# Side-chain swaps in an antibody Fv modelled against the DNA polymerase III chi subunit

Target, the bacterial DNA polymerase III chi subunit: MTRVDFYFNADDKAEVARKLAAKAYQAGQCALLYTADERLAGELDEGLWTAQPLAFIPHVRCGHPQAAATPILIGASDEGLKTHDLLINLADERPPQFSRFERLIEIVSRDPADRERARERYRFYQERGYPLHNVDLDKKNSR

Starting Fv: VH: QVQLVQSGAEVKKPGASVKVSCKAFGYTFISHNIHWVRQAPGQGLEWVGWIRPIFDVTNYAQKFQGRVTMTRDTSISTAYMELSRLRSDDTAVYYCARVTNKFSEGDIWGQGTMVTVSS VL: DIQMTQSPSSVSASVGDRVTIACRASESDGSDYNWYQQRPGKAPQLLIYAAKYLASGVPSRFSGSGSGTDFTLTINSLQPEDFATYYCQQGDDLYMTFGGGTKLEIK

Here is the predicted structure of the unmutated complex.
């Protein structure tokens, strides 16, 4: 059963997602950074390319011809993903394919409207018995 | 059904190397990390490192950096751990384990391989 | 590196007793905390994952709790088969760190 982690009090969802994707890559995992928003997808893509020179992270947009060879995908489709290790949700909706993954990370900003939408998703997972783990980004020790 | 089967016990002299094998059955070998954990006689558990077979990516505990090499052969679903420049305090049971983020599936541990280093 | 301090190092208890084992991490990095049982001559077995969830096939007399850096394993109504060594373990996708172990002796 998919494990669901809620990372709350995020100042910048894209930055949190990039750091989590980098860690997944270091661990030899495949990940989908889920978003249907093309602007956000572009920001994630650019941010991963501008990472530190020694931290190259192979990634492509969903539907790219090299998706089957790439550990990190950005978009709304898991087509071509070699292993379903990690799903990082950057949308305000529940990803329909979330149960295919070993781990789902929900990222919640400080915005009250975002928190309200995230509470609805949290209730959905809770009512269905998914394991839930909460991470407070204000209290997390970095490394 | 699902299991990890390790190679047999080894006796080595100080300065030698040992290579332990871990063969996987009943699951998709390339999709999961294989961890190596050792236990000296009467001692606790000590993590050595892991390998991710699909990408041939490794990560070693700092204590073993430069002395351990983890490899795999995907055609026979087998992971290997080689430890070089052996010394007497490397005497331990070496376990391989498949660890997964879907914890409801649980861990799968090999039976252990005793490695004895003595002159 | 994260260090795991486990106490007590050994416990002597009778069948039917309630036993509590504590574990403290030197720091919290958002990692999961797990508990392992190791019977003499056997490989370790996962008992509790993510601090509180029972692994498959684990009896309900086992429970886990805690958050941050302080975690506990509780065994209610101790049974003879619970004679084993128990390890707490902290890790993420990059590493595993084990506590020193608690040997549970019957009587």
């Amino acid at each position: 059963m998919t494990r669901v982690d809620f990372y709350f009090n995020a100042d910048d969802k894209a930055e949190v997602a990039r750091k989590l994707a980098a860690k997944a890559y270091q661990a030899g995992q495949c990940a989908l950074l889920y978003t249907a928003d093309e602007r956000l997808a572009g920001e994630l893509d650019e941010g991963l390319w501008t990472a530190q020179p020694l931290a190259f992270i192979p990634h492509v947009r969903c539907g790219h011809p090299q998706a089957a060879a790439t550990p990190i995908l950005i978009g709304a489709s898991d087509e071509g993903l070699k292993t379903h290790d990690l799903l990082i949700n950057l949308a305000d909706e529940r990803p329909p394919q979330f149960s295919r993954f070993e781990r789902l990370i929900e990222i919640v900003s400080r915005d009250p409207a975002d928190r309200e939408r995230a509470r609805e998703r949290y209730r959905f997972y809770q009512e269905r018995g998914y394991p839930l783990h909460n991470v407070d980004l204000d209290k997390k020790n970095s490394r | 059904q699902v299991q990890l089967v390790q190679s047999g016990a080894e006796v080595k002299k100080p300065g030698a190397s040992v290579k332990v094998s871990c063969k996987a059955f009943g699951y998709t070998f390339i999709s999961h990390n294989i961890h190596w954990v050792r236990q000296a006689p009467g001692q606790g558990l000590e993590w050595v490192g892991w390998i991710r077979p699909i990408f041939d990516v490794t990560n070693y505990a700092q204590k073993f950096q430069g002395r351990v090499t983890m490899t795999r052969d995907t055609s026979i679903s087998t992971a290997y751990m080689e430890l070089s420049r052996l010394r007497s305090d490397d005497t331990a049971v070496y376990y391989c384990a498949r660890v997964t983020n879907k914890f409801s599936e649980g861990d799968i541990w090999g039976q252990g391989t005793m490695v004895t280093v003595s002159s | 590196d994260i260090q795991m301090t486990q106490s007590p190092s050994s416990v002597s208890a009778s069948v039917g007793d309630r036993v509590t084992i504590a574990c403290r991490a030197s720091e919290s990095d958002g990692s999961d905390y797990n508990w392992y049982q190791q019977r003499p001559g056997k490989a370790p077995q996962l008992l509790i994952y993510a601090a509180k969830y029972l692994a498959s096939g684990v009896p309900s007399r086992f429970s886990g709790s805690g958050s941050g850096t302080d975690f506990t394993l509780t065994i209610n109504s101790l049974q003879p088969e619970d004679f084993a060594t128990y390890y707490c373990q902290q890790g993420d996708d990059l590493y595993m760190t084990f506590g020193g172990g608690t040997k549970l002796e019957i009587k």

Binder residues carry the prefix H: (heavy chain) or L: (light chain), and target residues have none. Numbering runs sequentially along each chain and follows no antibody scheme. Structures and outcomes were computed rather than measured, each effect resting on a structure predictor's rating of the interface.

The site included a helix bearing K23, Q26 and A27, the following loop with G28 and Q29, and charged residues on nearby loops and strands. In the starting model, CDR-H2 lay against A27, G28, C30 and the K82–D85 loop, while CDR-H3 met M1, R3 and E102. The light chain paired acids with bases: L:D32 with R3, L:D92 with K23 and L:D93 with R103. Each mutant was built on, and compared with, the best design so far, called the incumbent.

## The P131 and K82 loops and the target's C-terminus

The swap L:Y53→F, in CDR-L2, scored about level with the starting design. The tyrosine had rested on P131 and hydrogen-bonded to the backbone of L132. Phenylalanine kept the ring contact without the bond, suggesting that the hydroxyl added little. The starting design remained the incumbent.

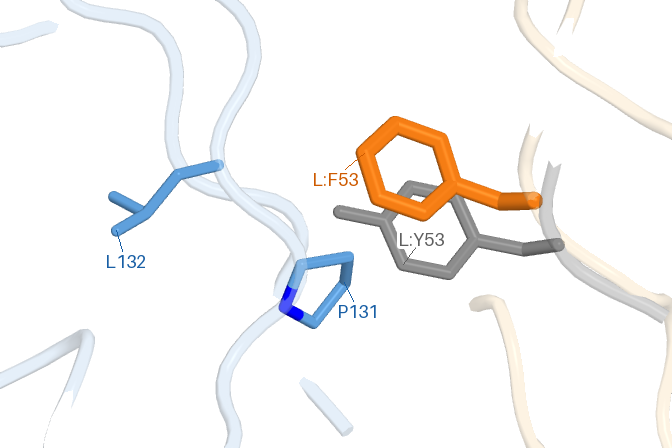
L:Y53→F beside P131 and L132, with the old side chain in gray, the new one in orange and target residues in blue. Only one of the repeated predictions is pictured each time, with dashes for its possible hydrogen bonds; the text goes by what most predictions agree on, which may be fewer bonds.

In CDR-H2, H:I54→L left predicted binding essentially unchanged and was not kept. Both isomers lay against K82, as might be expected of similar hydrocarbon side chains. Nearby, H:F55 traded K82 for P71, and H:R52 lost its hydrogen bond to the G28 backbone, at no evident net cost.

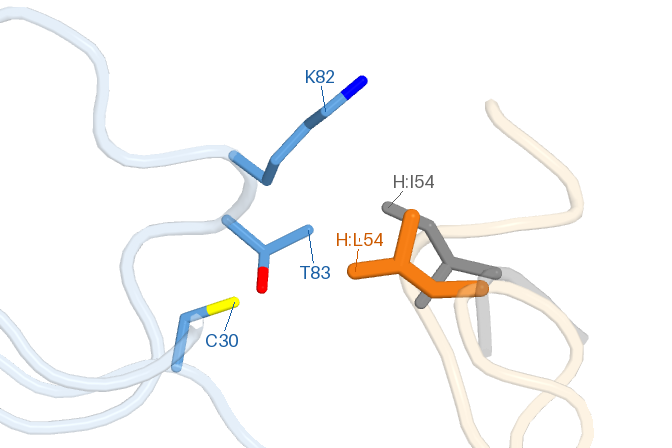
H:I54→L with target residues C30, K82 and T83.

The modelled interaction was about as strong after L:S28→P in CDR-L1. Serine had only grazed N141, and proline only grazed S142. The loop apparently tolerated proline's rigidity without profiting from it, and serine stayed.

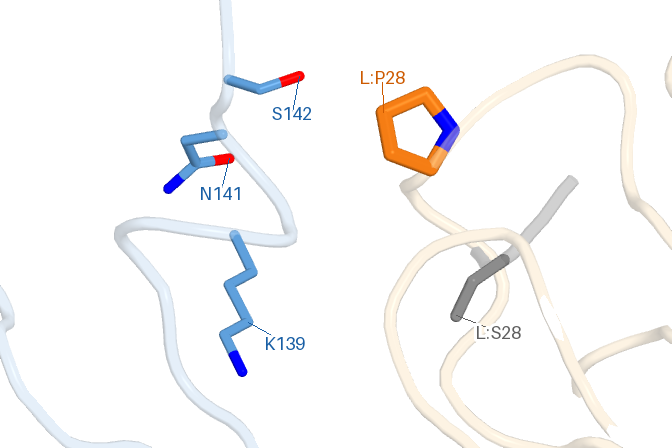
L:S28→P near K139, N141 and S142 of the target.

## The K23 helix, E102 and their surroundings

L:L94→F, in CDR-L3, was predicted to diminish binding greatly. Leucine had sat against K23, Q26 and A27 on the helix, whereas the mutant could not be placed reliably on the target. A larger, rigid ring may not fit that surface, although no dependable structure was available to show a clash.

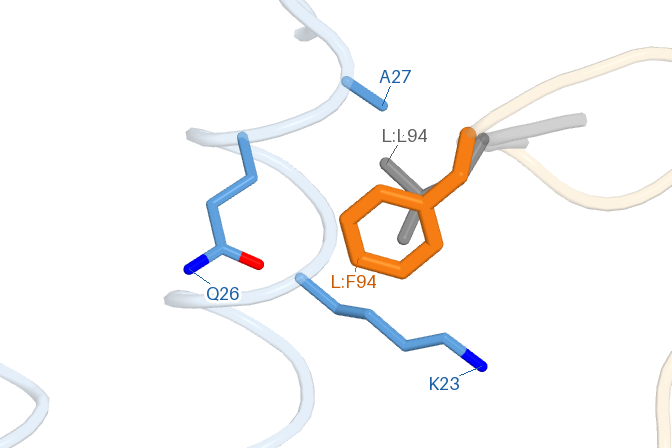
L:L94→F with target residues K23, Q26 and A27.

The CDR-H3 mutant H:T100→H scored far below the incumbent. The threonine hydroxyl had formed a hydrogen bond with E102, and with histidine the binding mode became uncertain. Since histidine can also donate a hydrogen bond, its size or geometry was the likelier problem.

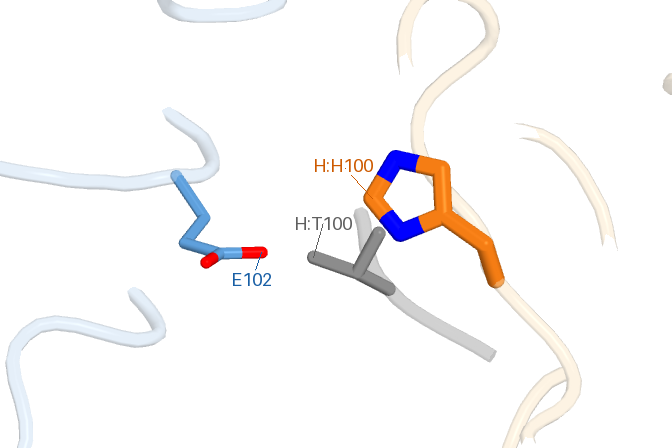
H:T100→H and the target's E102.

Combining H:F55→Y in CDR-H2, H:T100→L in CDR-H3 and L:D92→N in CDR-L3 made the modelled interaction much weaker. The swaps added a hydroxyl to a ring lying on G28, C30 and K82, removed the hydroxyl bonded to E102, and neutralized the charge paired with K23. No trustworthy arrangement emerged, and the loss could not be assigned to any one swap.

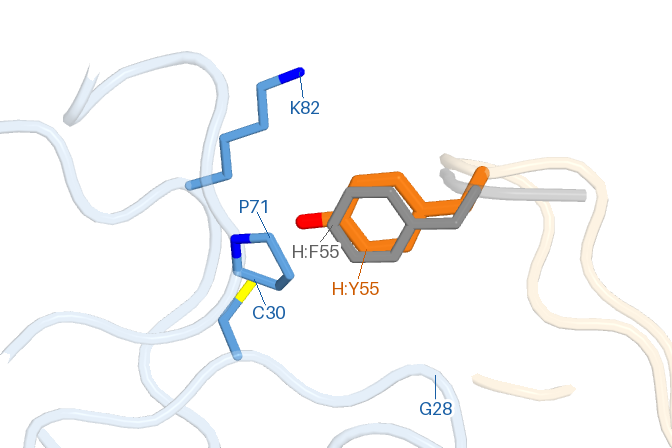
H:F55→Y among target residues G28, C30, P71 and K82.

L:S28→T, in CDR-L1, made no appreciable difference to predicted binding. Serine's faint contact with N141 gave way to no consistent contact at all. Together with the proline result, this suggested that the side chain mattered little in this pose. The starting design was still the incumbent.

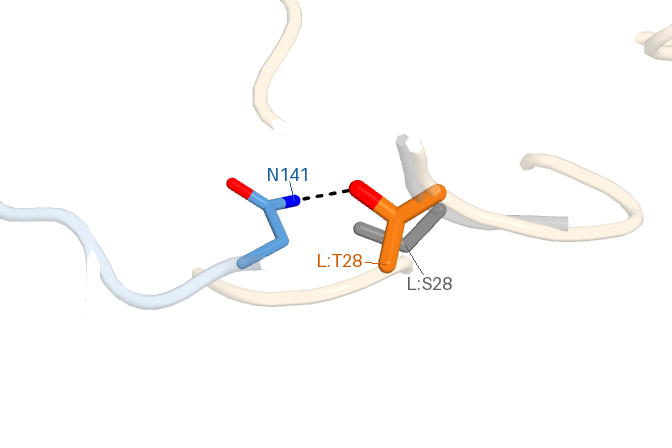
L:S28→T near the target's N141.

## Around A27 and Q29

In CDR-L3, L:D93→L was predicted to boost binding, and the mutant became the incumbent. Aspartate had touched and hydrogen-bonded to Q29 and formed a salt bridge with R103. Leucine kept only the packing against Q29, and the Fv shifted. Hydrogen bonds appeared between H:N33 and the A27 backbone, H:N101 and Q29, and the L:G30 backbone and K140. Meanwhile H:T100 parted from E102, H:F55 from G28 and L:Y53 from P131. A carboxylate pays heavily to shed water, so its polar bonds may have been worth less than a nonpolar fit and the resulting repositioning.

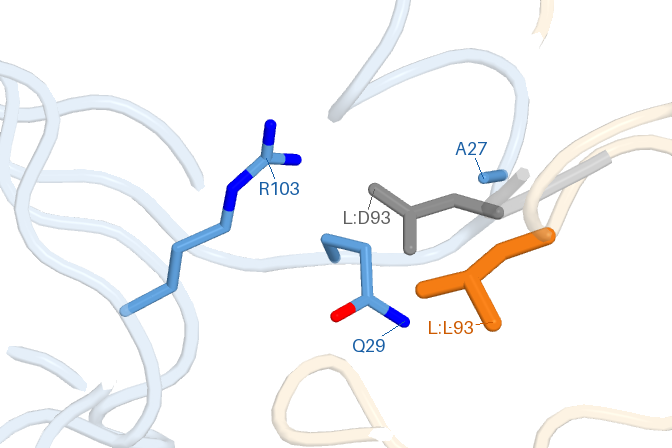
L:D93→L with target residues A27, Q29 and R103.

A mutant carrying H:W50→R in CDR-H2, H:K102→N in CDR-H3 and L:S31→W in CDR-L1 scored far below the new incumbent. H:W50 had covered A27, H:K102 had lain along E102, and L:S31 had brushed K23 and K140. The mutant had no reliable placement. A charge facing alanine, a lost positive charge beside glutamate and added bulk in CDR-L1 were all plausible causes, but none was tested alone.

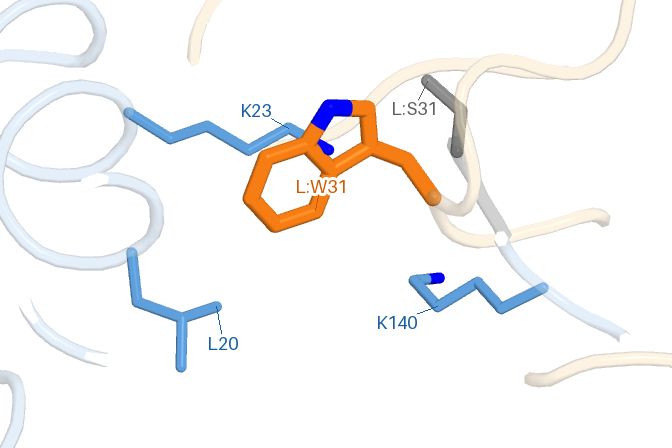
L:S31→W near L20, K23 and K140, with the mutant superimposed on the earlier design's pose.

With L:L93→A, the modelled interaction became much weaker. Where leucine had pressed against Q29, alanine scarcely reached A27 or Q29, and the hydrogen bond between the L:G30 backbone and K140 disappeared. Alanine is also uncharged, so removing aspartate's charge probably did not by itself explain the earlier gain. The position seemed to need enough bulk to meet Q29, and leucine was retained.

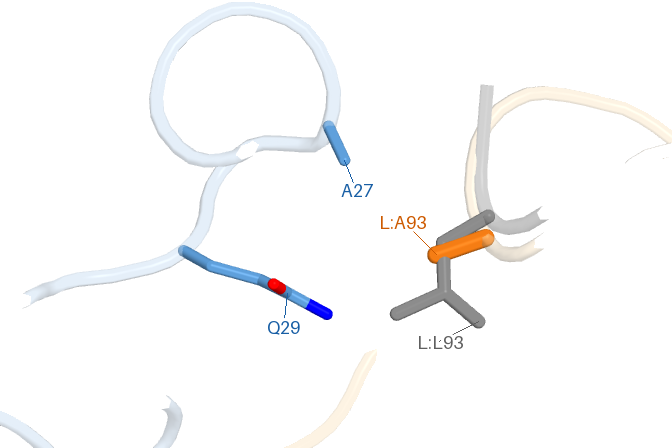
L:L93→A beside the target's A27 and Q29.

## The heavy-chain face at R3, C30 and D85

H:F103→Y, in CDR-H3, scored above the incumbent and was carried forward with L:L93. Phenylalanine had by then only skimmed R3, whereas tyrosine settled against it in a shifted pose. H:F55 gained contact with T83 and H:V57 with G28, and H:K102 hydrogen-bonded to the M1 backbone. Hydrogen bonds from H:N33 to the A27 backbone, H:R52 to T83 and H:N101 to Q29 were lost. Tyrosine's more polar ring may suit an arginine neighbour, although no bond from its hydroxyl to the target was seen.

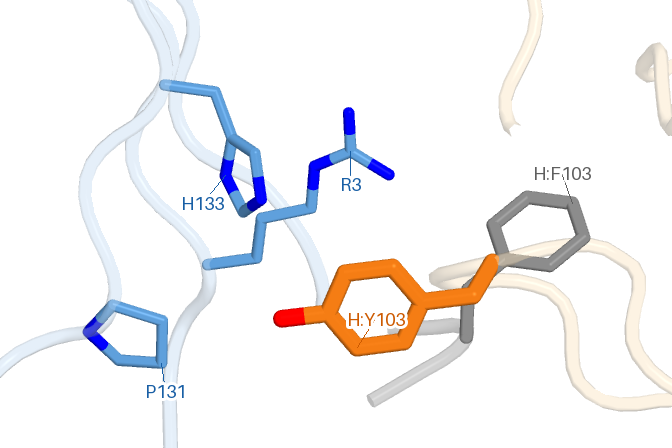
H:F103→Y with target residues R3, P131 and H133.

Predicted binding was diminished by H:F55→L in CDR-H2. The phenyl ring had spanned C30, K82 and T83, while leucine made only glancing contact with G28, C30 and K82. Hydrophobicity alone seemed insufficient here without the ring's reach and flat face.

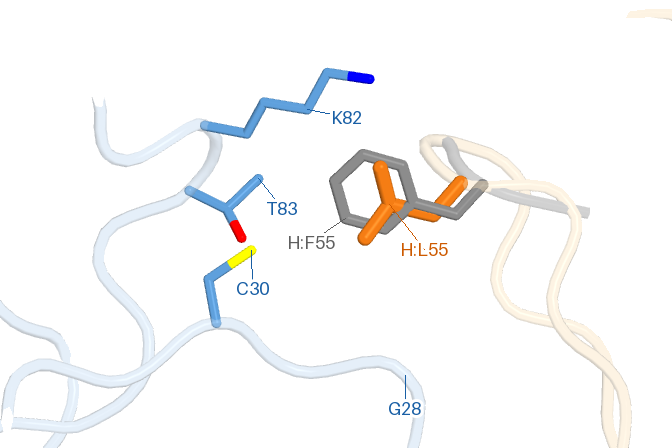
H:F55→L beside G28, C30, K82 and T83 of the target.

The CDR-H3 swap H:N101→R sharply weakened the modelled interaction. Asparagine had been in light contact with Q29, D85 and R103, and the arginine mutant gave no dependable complex. Although the acidic D85 was close, a long cationic side chain may have been crowded or repelled by R103.

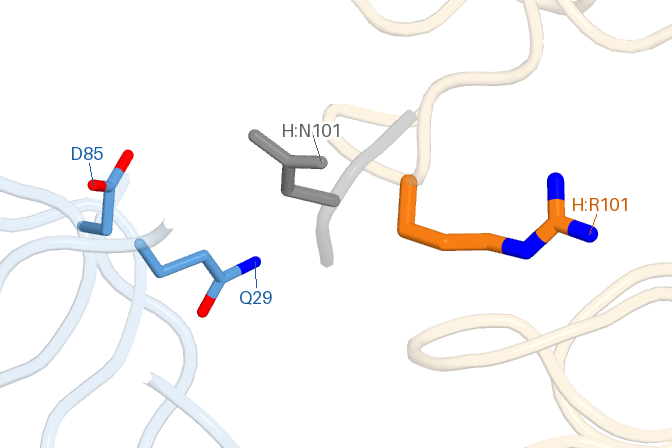
H:N101→R near Q29 and D85, with the mutant overlaid on the earlier design's pose.

## The K23 helix and the neighbouring strands

Together, H:T100→S in CDR-H3 and L:G30→L and L:S31→T in CDR-L1 were predicted to boost binding, and all three entered the incumbent. None of the replaced residues had been in steady contact with the target. L:L30 now nestled among L20, K23, L86, R103 and I105, and its backbone hydrogen-bonded to Y7. L:T31 just reached R103, and H:S100 remained unengaged. Elsewhere, H:N101 packed against and bonded to Q29, L:S28 bonded to K23, and L:L93 lost a contact with K23.

Leucine suits a patch formed by aliphatic residues and the hydrocarbon stems of lysine and arginine. That packing offered a possible explanation, but no mutant separated the swaps, so the gain belonged to the set.

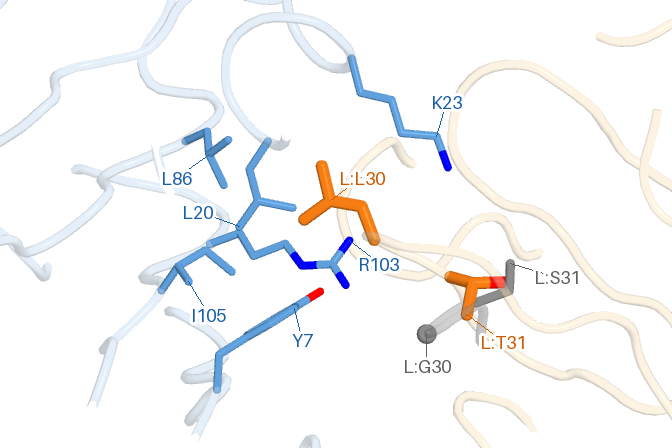
L:G30→L and L:S31→T with Y7, L20, K23, L86, R103 and I105, the old binder being superimposed on the new pose.

H:S104→I, in CDR-H3, scored far below this incumbent. Serine had no persistent target contact, while isoleucine lay against R3 and P131. The Fv moved, gaining contacts with K19 and the backbones of A27 and D85, but separating H:F55 from T83, H:V57 from G28 and breaking the H:N101 bond to Q29. The added local packing apparently came at the expense of a better overall fit.

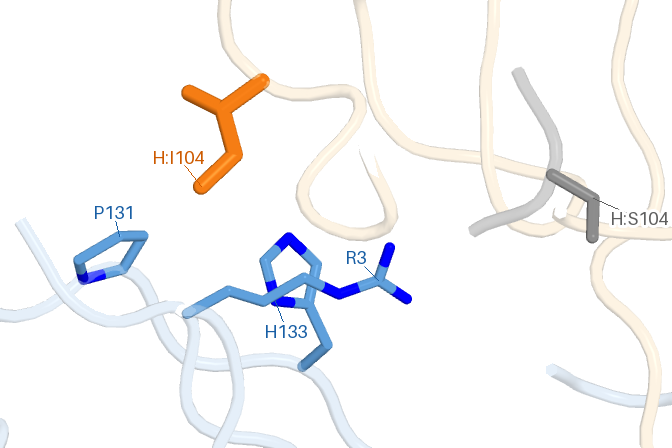
H:S104→I near R3, P131 and H133, with the old binder overlaid on the new pose.

A large drop in predicted binding followed L:D92→Y in CDR-L3. Aspartate had held K23 through a salt bridge, side-chain packing and a hydrogen bond from its own backbone. Tyrosine found no stable partner, and the Fv was displaced. New heavy-chain contacts with Q26, A27 and G28 accompanied the loss of packing by H:F55 on T83, H:V57 on G28 and H:N101 on Q29. A small acid probably suited K23, although this swap changed size as well as charge.

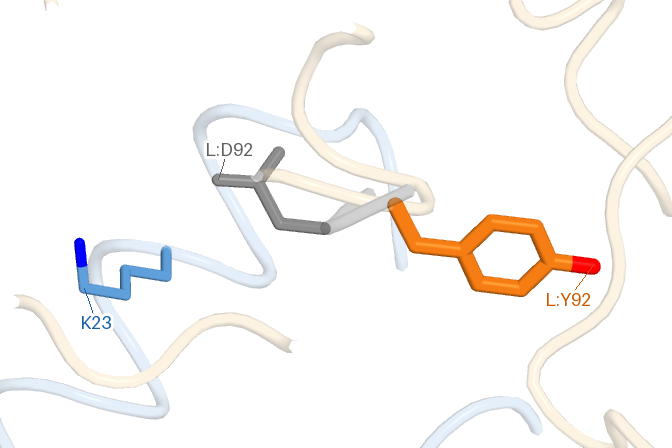
L:D92→Y and the target's K23.

## The whole interface

The best design carried H:T100→S, H:F103→Y, L:G30→L, L:S31→T and L:D93→L. It scored far above the starting Fv, and its interface was predicted with confidence.

Final Fv: VH: QVQLVQSGAEVKKPGASVKVSCKAFGYTFISHNIHWVRQAPGQGLEWVGWIRPIFDVTNYAQKFQGRVTMTRDTSISTAYMELSRLRSDDTAVYYCARVSNKYSEGDIWGQGTMVTVSS VL: DIQMTQSPSSVSASVGDRVTIACRASESDLTDYNWYQQRPGKAPQLLIYAAKYLASGVPSRFSGSGSGTDFTLTINSLQPEDFATYYCQQGDLLYMTFGGGTKLEIK

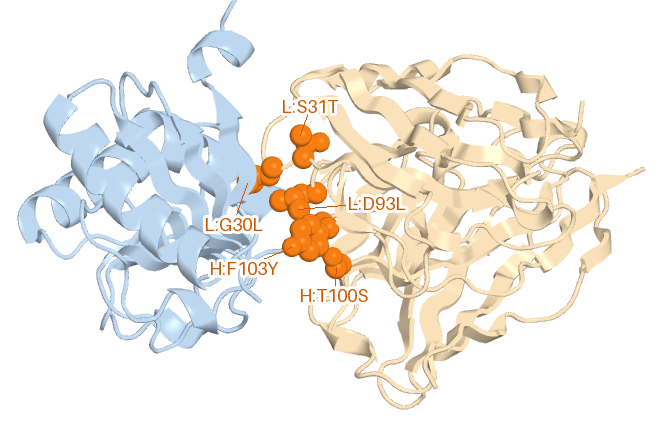
The final complex, with the target in pale blue, the binder in pale orange and side chains that differ from the start as orange spheres.

On the light chain, the predictions favored leucine-sized nonpolar side chains: L:L93 against Q29, L:L94 on the helix and, as part of a combined change, L:L30 among L20, L86 and I105. Around them, acids met the target's bases, with L:D92 at K23, L:D32 at R3 and L:D29 at K140. On the heavy chain, they favored aromatic rings, with H:F55 across C30, K82 and T83 and H:Y103 against R3. The final model also placed H:W50 on A27, the compact amide of H:N101 on Q29, and H:R52 and H:K102 in salt bridges with D85 and E102, respectively.

The predictions argued against shrinking L:L93 or H:F55, replacing the acid at L:D92, or putting bulkier residues at L:94, H:100, H:101 or H:104. The swaps tried at L:28, L:53 and H:54 were neutral in the starting design. Overall, they favored side chains sized to their patch of the target, since an added contact or salt bridge did not by itself ensure stronger modelled binding.